# Reading a minibinder interface on a HEAT repeat protein

The target is a HEAT repeat domain-containing protein from Pseudomonadota, possibly a single domain of it.

Target sequence: MSPVNVDEWLNEILSRDAMTFEEAYWGERPPANEAVPRILQALTAPLDSYTRGKLIELLGECEDLSVLHVLEKELLSPDESMQFWASLSIDALNSLAPWQKSST

Starting binder, 92 residues: GLSLNLLEQVDNYLTFEVKADDKTKEVTYEIEPDGTLYASIDGGERKPYKNPAAALLEVIKELGVDDAEEVEEVAFKVRYHSRQLYRLLRQQ

In silico complex, binder last:
Amino acid sequence: MSPVNVDEWLNEILSRDAMTFEEAYWGERPPANEAVPRILQALTAPLDSYTRGKLIELLGECEDLSVLHVLEKELLSPDESMQFWASLSIDALNSLAPWQKSST
Amino acid sequence: GLSLNLLEQVDNYLTFEVKADDKTKEVTYEIEPDGTLYASIDGGERKPYKNPAAALLEVIKELGVDDAEEVEEVAFKVRYHSRQLYRLLRQQ
Repeated sequence: MSPVNVDEWLNEILSRDAMTFEEAYWGERPPANEAVPRILQALTAPLDSYTRGKLIELLGECEDLSVLHVLEKELLSPDESMQFWASLSIDALNSLAPWQKSST
Repeated sequence: GLSLNLLEQVDNYLTFEVKADDKTKEVTYEIEPDGTLYASIDGGERKPYKNPAAALLEVIKELGVDDAEEVEEVAFKVRYHSRQLYRLLRQQ
């Protein structure tokens, strides 16, 4: 089985179309060790609050506690949406939320 | 507006209430050990769905809601609660 292309997956994650995002979210994801660096890179760009929140949500499921420092910085954001997403993602990491969802 | 509340979460299933103005639907998600997702609406016959968002979208269409921002808000809540369901399944 060929791995999911991280660039194509990330384009769907960044889509403003709700069902495009949901299909990428629930479908097979690229390996977390390939996706996380790309998510962190995307977070360095100017993103609207909605798109930034989606990326922060995904970091909560990456199974890599090293991203906690990124999430903790977002808790200090003046943007309440980023505070909300960061809090949820910290909880998800601490609760061992899985990266891959259903395979069906 | 459109809103969603968690009514029940037990082991392998979740029940949500989805409301639009004065209309209400109840959605129950179940995940079988093989990973197959089912959903039933208002206590009806359960059907398989590709993912929780597919079932939610069907319910939202039945409620007559087409506001993308409202849909996104409830879609997040389904993602949040459904990820916990998948986590519990994998811990078996």

The target's site is mostly helical. It combines acidic residues (Glu22, Glu57, Glu61) with nonpolar and aromatic ones (Met19, Tyr25, Trp26, Phe84, Trp85, Leu88), and the binder meets it mainly through two helices.

All structures and effects here are a model's predictions, plausible but untested by experiment. Each mutant is compared with its parent, the best design up to that point.

## 1. N51L

Binder Asn51 sits in a loop against target Trp26. With leucine, predicted binding is much weaker. The model finds no reliable placement for the binder, so there are no new contacts to interpret.

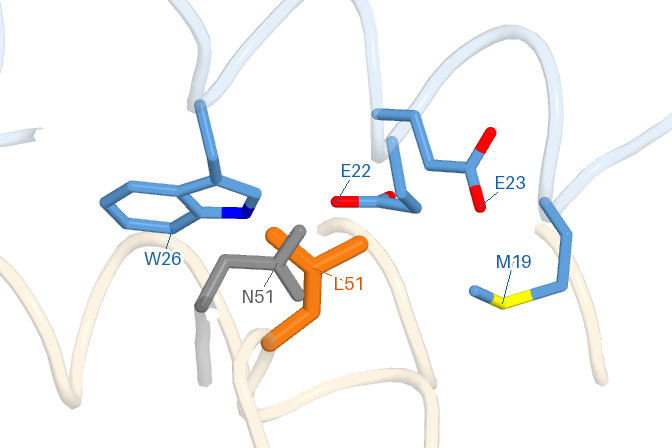
N51L near target Met19, Glu22, Glu23 and Trp26, with the old side chain gray, the new one orange and target residues blue. Only one of the repeated predictions is pictured each time, with dashes for its possible hydrogen bonds; some don't hold up in repeat predictions, and the text doesn't count them.

## 2. Q91R

Binder Gln91, in helix 2, has no consistent partner on the target. The arginine mutant is a better predicted binder and becomes the parent. Arg91 only grazes target Leu96, but binder Arg83 gains a hydrogen bond to target Tyr25 and a salt bridge to target Glu57, so the benefit may be indirect.

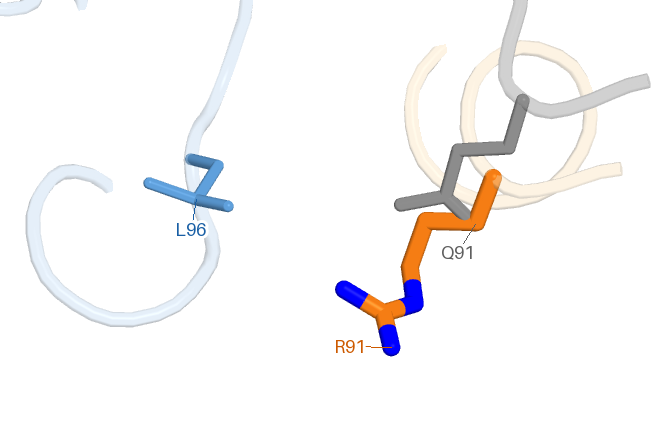
Q91R beside target Leu96.

## 3. R83K

Binder Arg83, in helix 2, hydrogen-bonds to target Tyr25 and pairs with Glu57 and Glu61. The swap is predicted to be neutral and is not kept. Lysine preserves both salt bridges and rests against Tyr25 without the hydrogen bond, suggesting that charge matters most here.

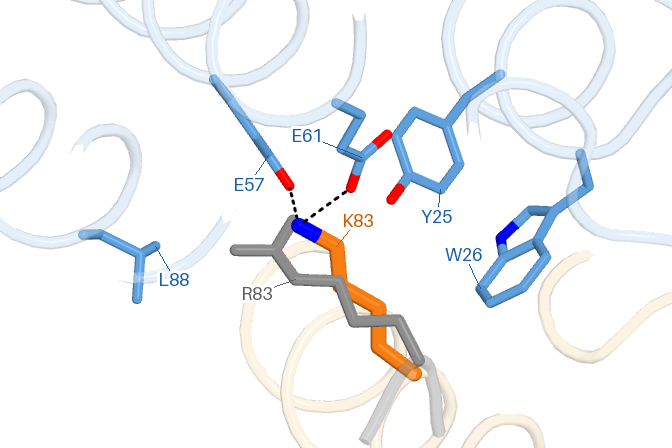
R83K with target Tyr25, Glu57 and Glu61.

## 4. L57I

Binder Leu57, in helix 1, lies against target Met19. With isoleucine the modelled interface deteriorates. The Met19 contact survives, but binder Arg83 loses its bond to target Tyr25. Isoleucine branches closer to the backbone and may fit this helix less well.

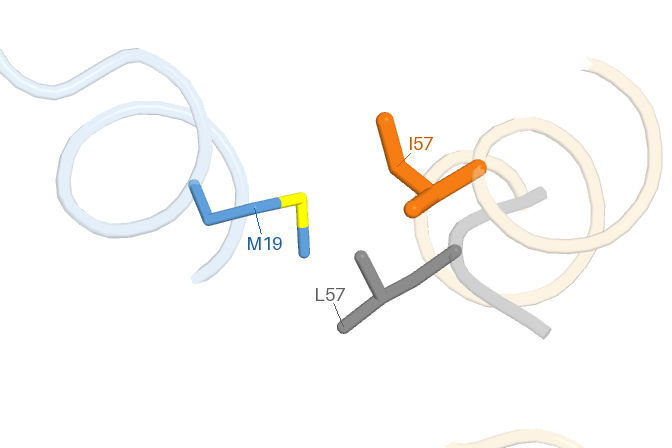
L57I beside target Met19.

## 5. F76Q

Binder Phe76, in helix 2, covers target Phe84, Trp85 and Leu88. Glutamine is predicted to weaken binding. It reaches only Trp85, and binder Arg83 loses target Tyr25 and Glu57. A polar amide probably suits this greasy patch poorly.

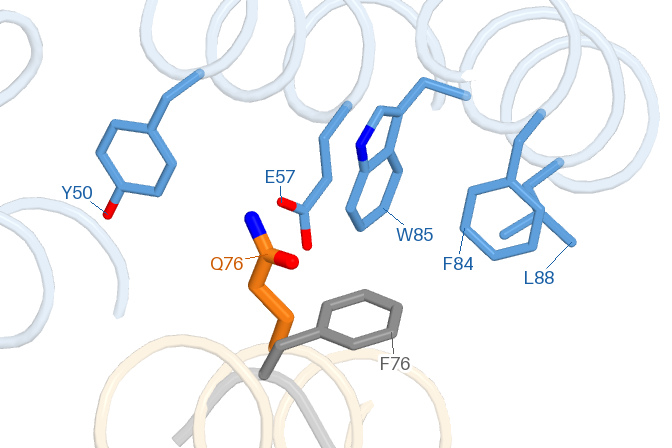
F76Q with target Phe84, Trp85 and Leu88.

## 6. A68E

Binder Ala68, in helix 2, makes no lasting target contact. Glutamate is predicted to be beneficial and is carried forward. It touches target Asp17 and Ala18 and hydrogen-bonds to the Ala18 backbone. That new anchor apparently outweighs the repulsion expected from Asp17.

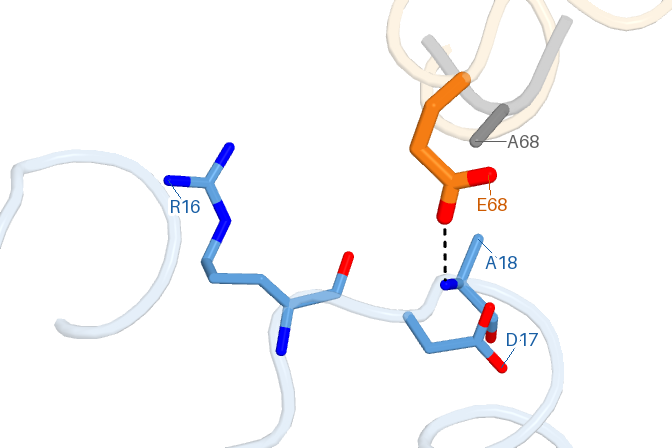
A68E with target Arg16, Asp17 and Ala18.

## 7. R83K

This swap returns in the parent carrying Glu68, where binder Arg83 still engages target Tyr25, Glu57 and Glu61. Now the mutant is a poorer predicted binder. Lysine keeps all these partners, while binder Phe76 slips off target Leu88. That also happens in mutant 3, so the contacts do not explain the difference.

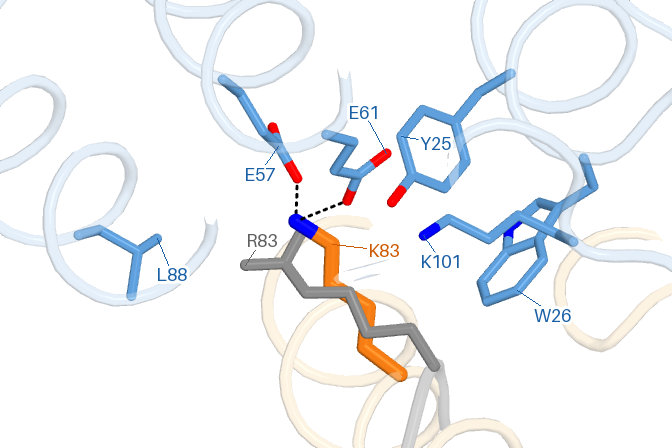
R83K in the Glu68 parent, with target Tyr25, Glu57 and Glu61.

## 8. A75F, R83K and Y86L

All three swaps lie in helix 2. Binder Ala75 touches target Glu22, Arg83 holds target Tyr25, Glu57 and Glu61, and Tyr86 lies against target Trp26 and Lys101. The modelled interface improves, and all three enter the parent.

Phe75 spreads across target Ala18, Met19 and Glu22, Lys83 keeps arginine's partners, and Leu86 only brushes Lys101. Extra nonpolar burial by Phe75 is plausible, but no swap can be credited separately. R83K alone is predicted to be deleterious in this same background.

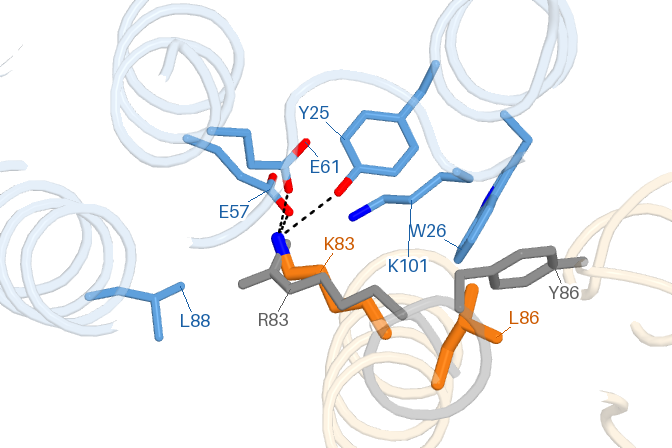
R83K and Y86L with target Tyr25, Trp26, Glu57, Glu61 and Lys101.

## 9. P52V

Binder Pro52, in helix 1, rests on target Trp26. Valine is predicted to be strongly deleterious. It still touches Trp26, but binder Ser82 loses that ring and binder Arg87 loses its salt bridge to target Glu61. Valine's branched shape may sit awkwardly at the start of the helix.

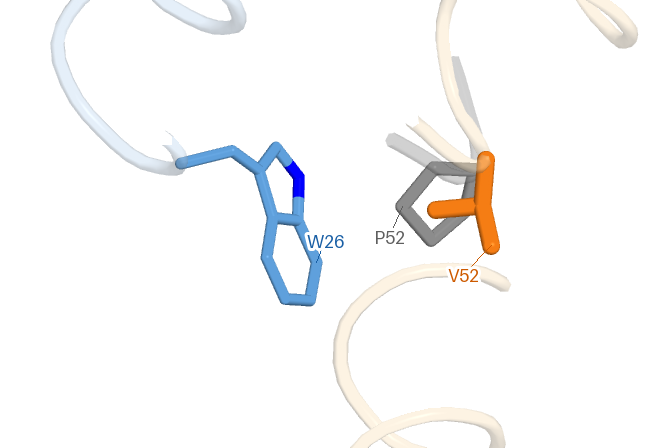
P52V beside target Trp26.

## 10. N51W

Binder Asn51 again starts in its loop against target Trp26. The tryptophan mutant is a far poorer predicted binder, even though its ring touches both target Glu23 and Trp26. Together with leucine, this hints that the loop has little room for bulky hydrophobic side chains.

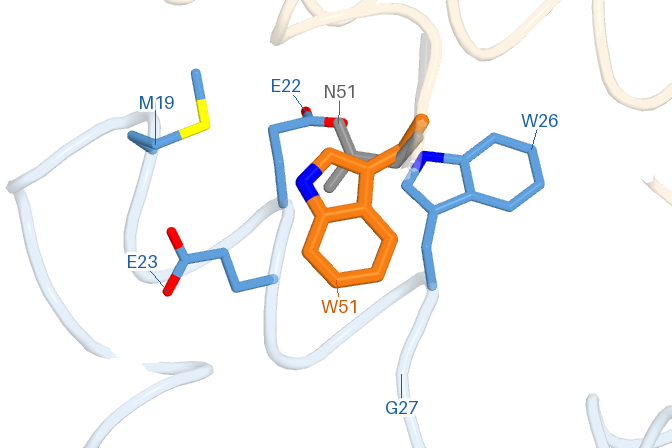
N51W with target Met19, Glu22, Glu23 and Trp26.

## 11. P52K

Lysine replaces binder Pro52, the helix 1 neighbor of target Trp26. Predicted binding is essentially unchanged, and proline stays. Lys52 keeps Trp26 and hydrogen-bonds to the backbone of target Thr104, perhaps offsetting binder Arg87's lost salt bridge. Proline is therefore replaceable, though not by valine.

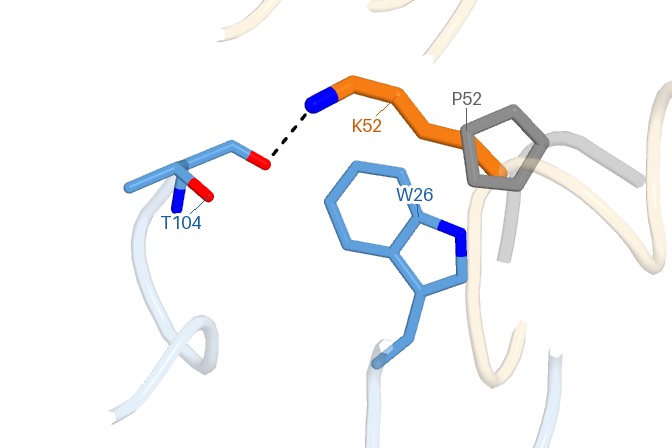
P52K with target Trp26 and Thr104.

## 12. F75Y

Binder Phe75 covers target Ala18, Met19 and Glu22. Tyrosine is predicted to be neutral and is not adopted. It covers the same residues and its hydroxyl gains no hydrogen bond to the target, so the ring probably does the work.

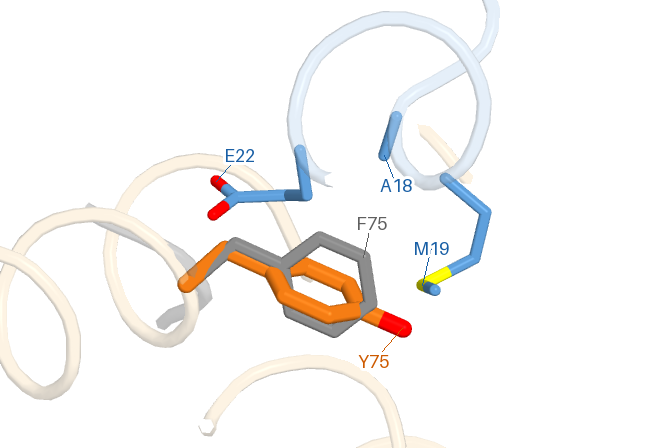
F75Y with target Ala18, Met19 and Glu22.

## 13. R79H

Binder Arg79, in helix 2, lies among target Phe21, Tyr25 and Trp26 and forms salt bridges with Glu22 and Glu57. Histidine is predicted to weaken binding sharply. It loses Trp26 and offers the glutamates only hydrogen bonds. Shorter and mostly uncharged, it likely cannot replace arginine in this acidic, aromatic pocket.

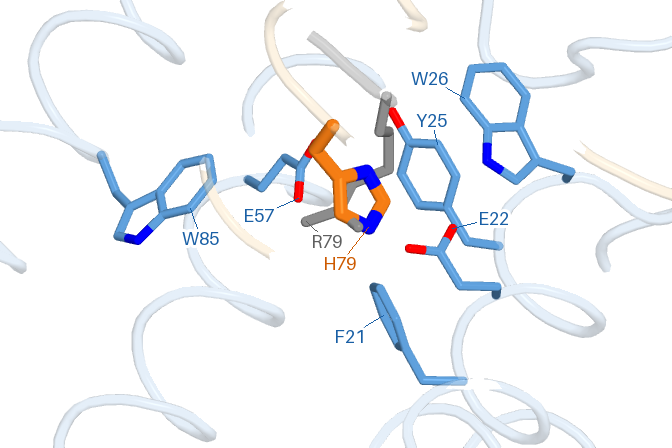
R79H with target Phe21, Glu22, Tyr25, Trp26 and Glu57.

## 14. A54S

Binder Ala54, in helix 1, just reaches target Met19. The modelled interface holds steady with serine, and the parent stands. The contact remains marginal, as expected for a small change at the rim.

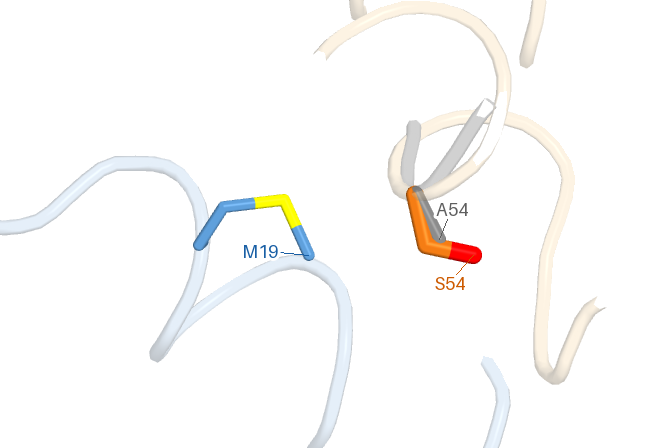
A54S beside target Met19.

## 15. L57F, K83R and L86A

Binder Leu57 meets target Met19, Lys83 holds target Tyr25, Glu57 and Glu61, and Leu86 skims target Lys101. With all three swapped, predicted binding is much weaker. Phe57 keeps Met19, Arg83 retains only Glu61, and Ala86 grazes target Pro98. The larger Phe57 might shift the helices, but the swaps cannot be disentangled.

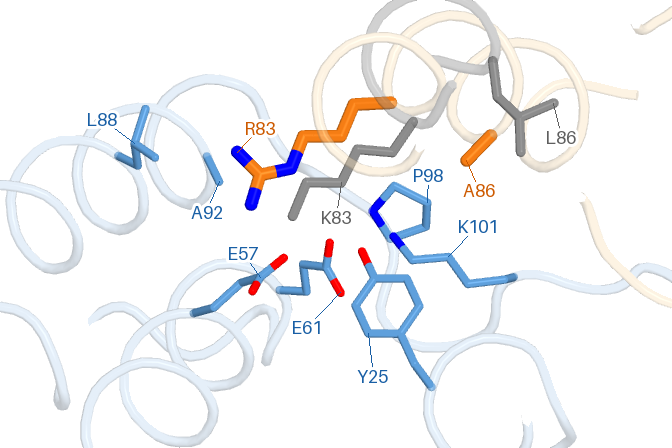
K83R and L86A with target Tyr25, Glu57, Glu61, Pro98 and Lys101.

## 16. F76L

Binder Phe76 spans target Phe84, Trp85 and Leu88. Leucine is predicted to be neutral, so phenylalanine remains. Like glutamine in mutant 5, leucine touches only Trp85. Their different outcomes, albeit in different parents, suggest that nonpolar character matters more than covering the whole patch.

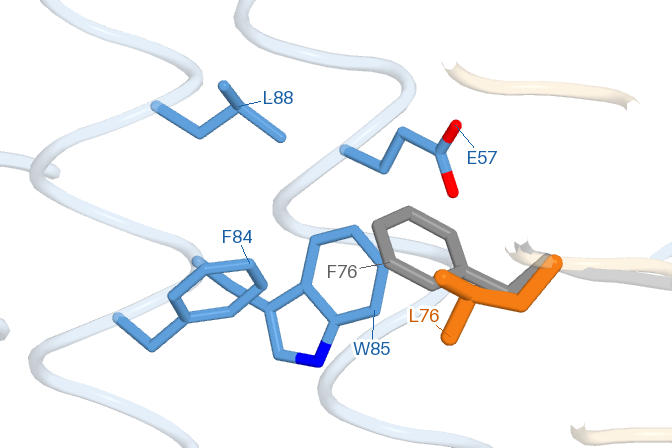
F76L with target Phe84, Trp85 and Leu88.

## 17. N51V

Valine replaces binder Asn51, the loop residue on target Trp26. The mutant is a comparable predicted binder and is not retained. Val51 touches target Glu22, Glu23 and Trp26. Since leucine and tryptophan fare badly, size or shape seems to matter more here than polarity.

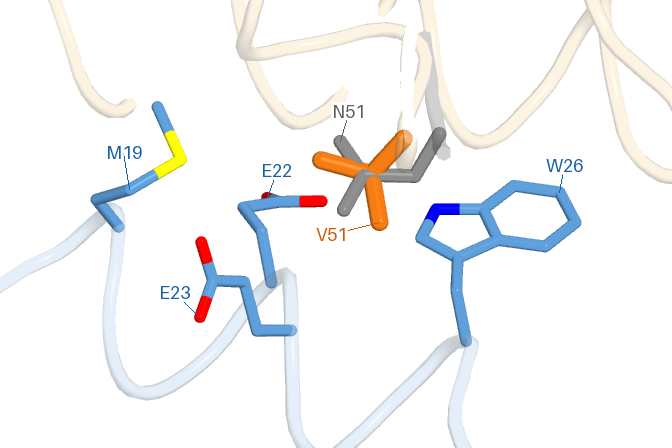
N51V with target Met19, Glu22, Glu23 and Trp26.

## The resulting design

The best design is mutant 8, carrying A68E, A75F, R83K, Y86L and Q91R. It is a far better predicted binder than the starting design, and its interface is modelled with confidence.

Final sequence: GLSLNLLEQVDNYLTFEVKADDKTKEVTYEIEPDGTLYASIDGGERKPYKNPAAALLEVIKELGVDDEEEVEEVFFKVRYHSKQLLRLLRRQ

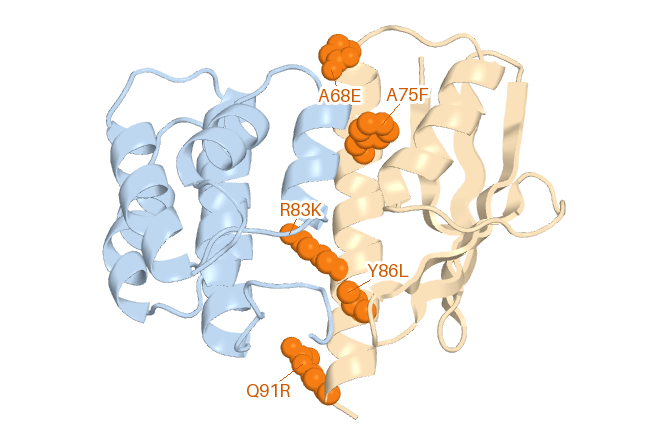
The final complex, with the target pale blue, the binder pale orange and side chains that differ from the start as orange spheres.

## What this target wants

The predictions favor positive charge along binder helix 2, facing the target's glutamates. Arg79 is central, pairing with target Glu22 and Glu57 amid aromatic rings. Binder position 83 pairs with target Glu57 and Glu61 as lysine or arginine, depending on its surroundings, and binder Arg87 also meets Glu61.

Around this core, they favor a nonpolar residue at binder position 76 against target Trp85, and leucine at 57 against target Met19. The best design also has an aromatic ring at 75, over target Ala18 and Met19. At the edges, binder Glu68 adds a bond to the target backbone and Arg91 seems to help indirectly.

Beside target Trp26, the predictions favor compact asparagine or valine at binder position 51, and proline or lysine at 52. They disfavor leucine or tryptophan at 51, valine at 52, isoleucine at 57, glutamine at 76 and histidine at 79.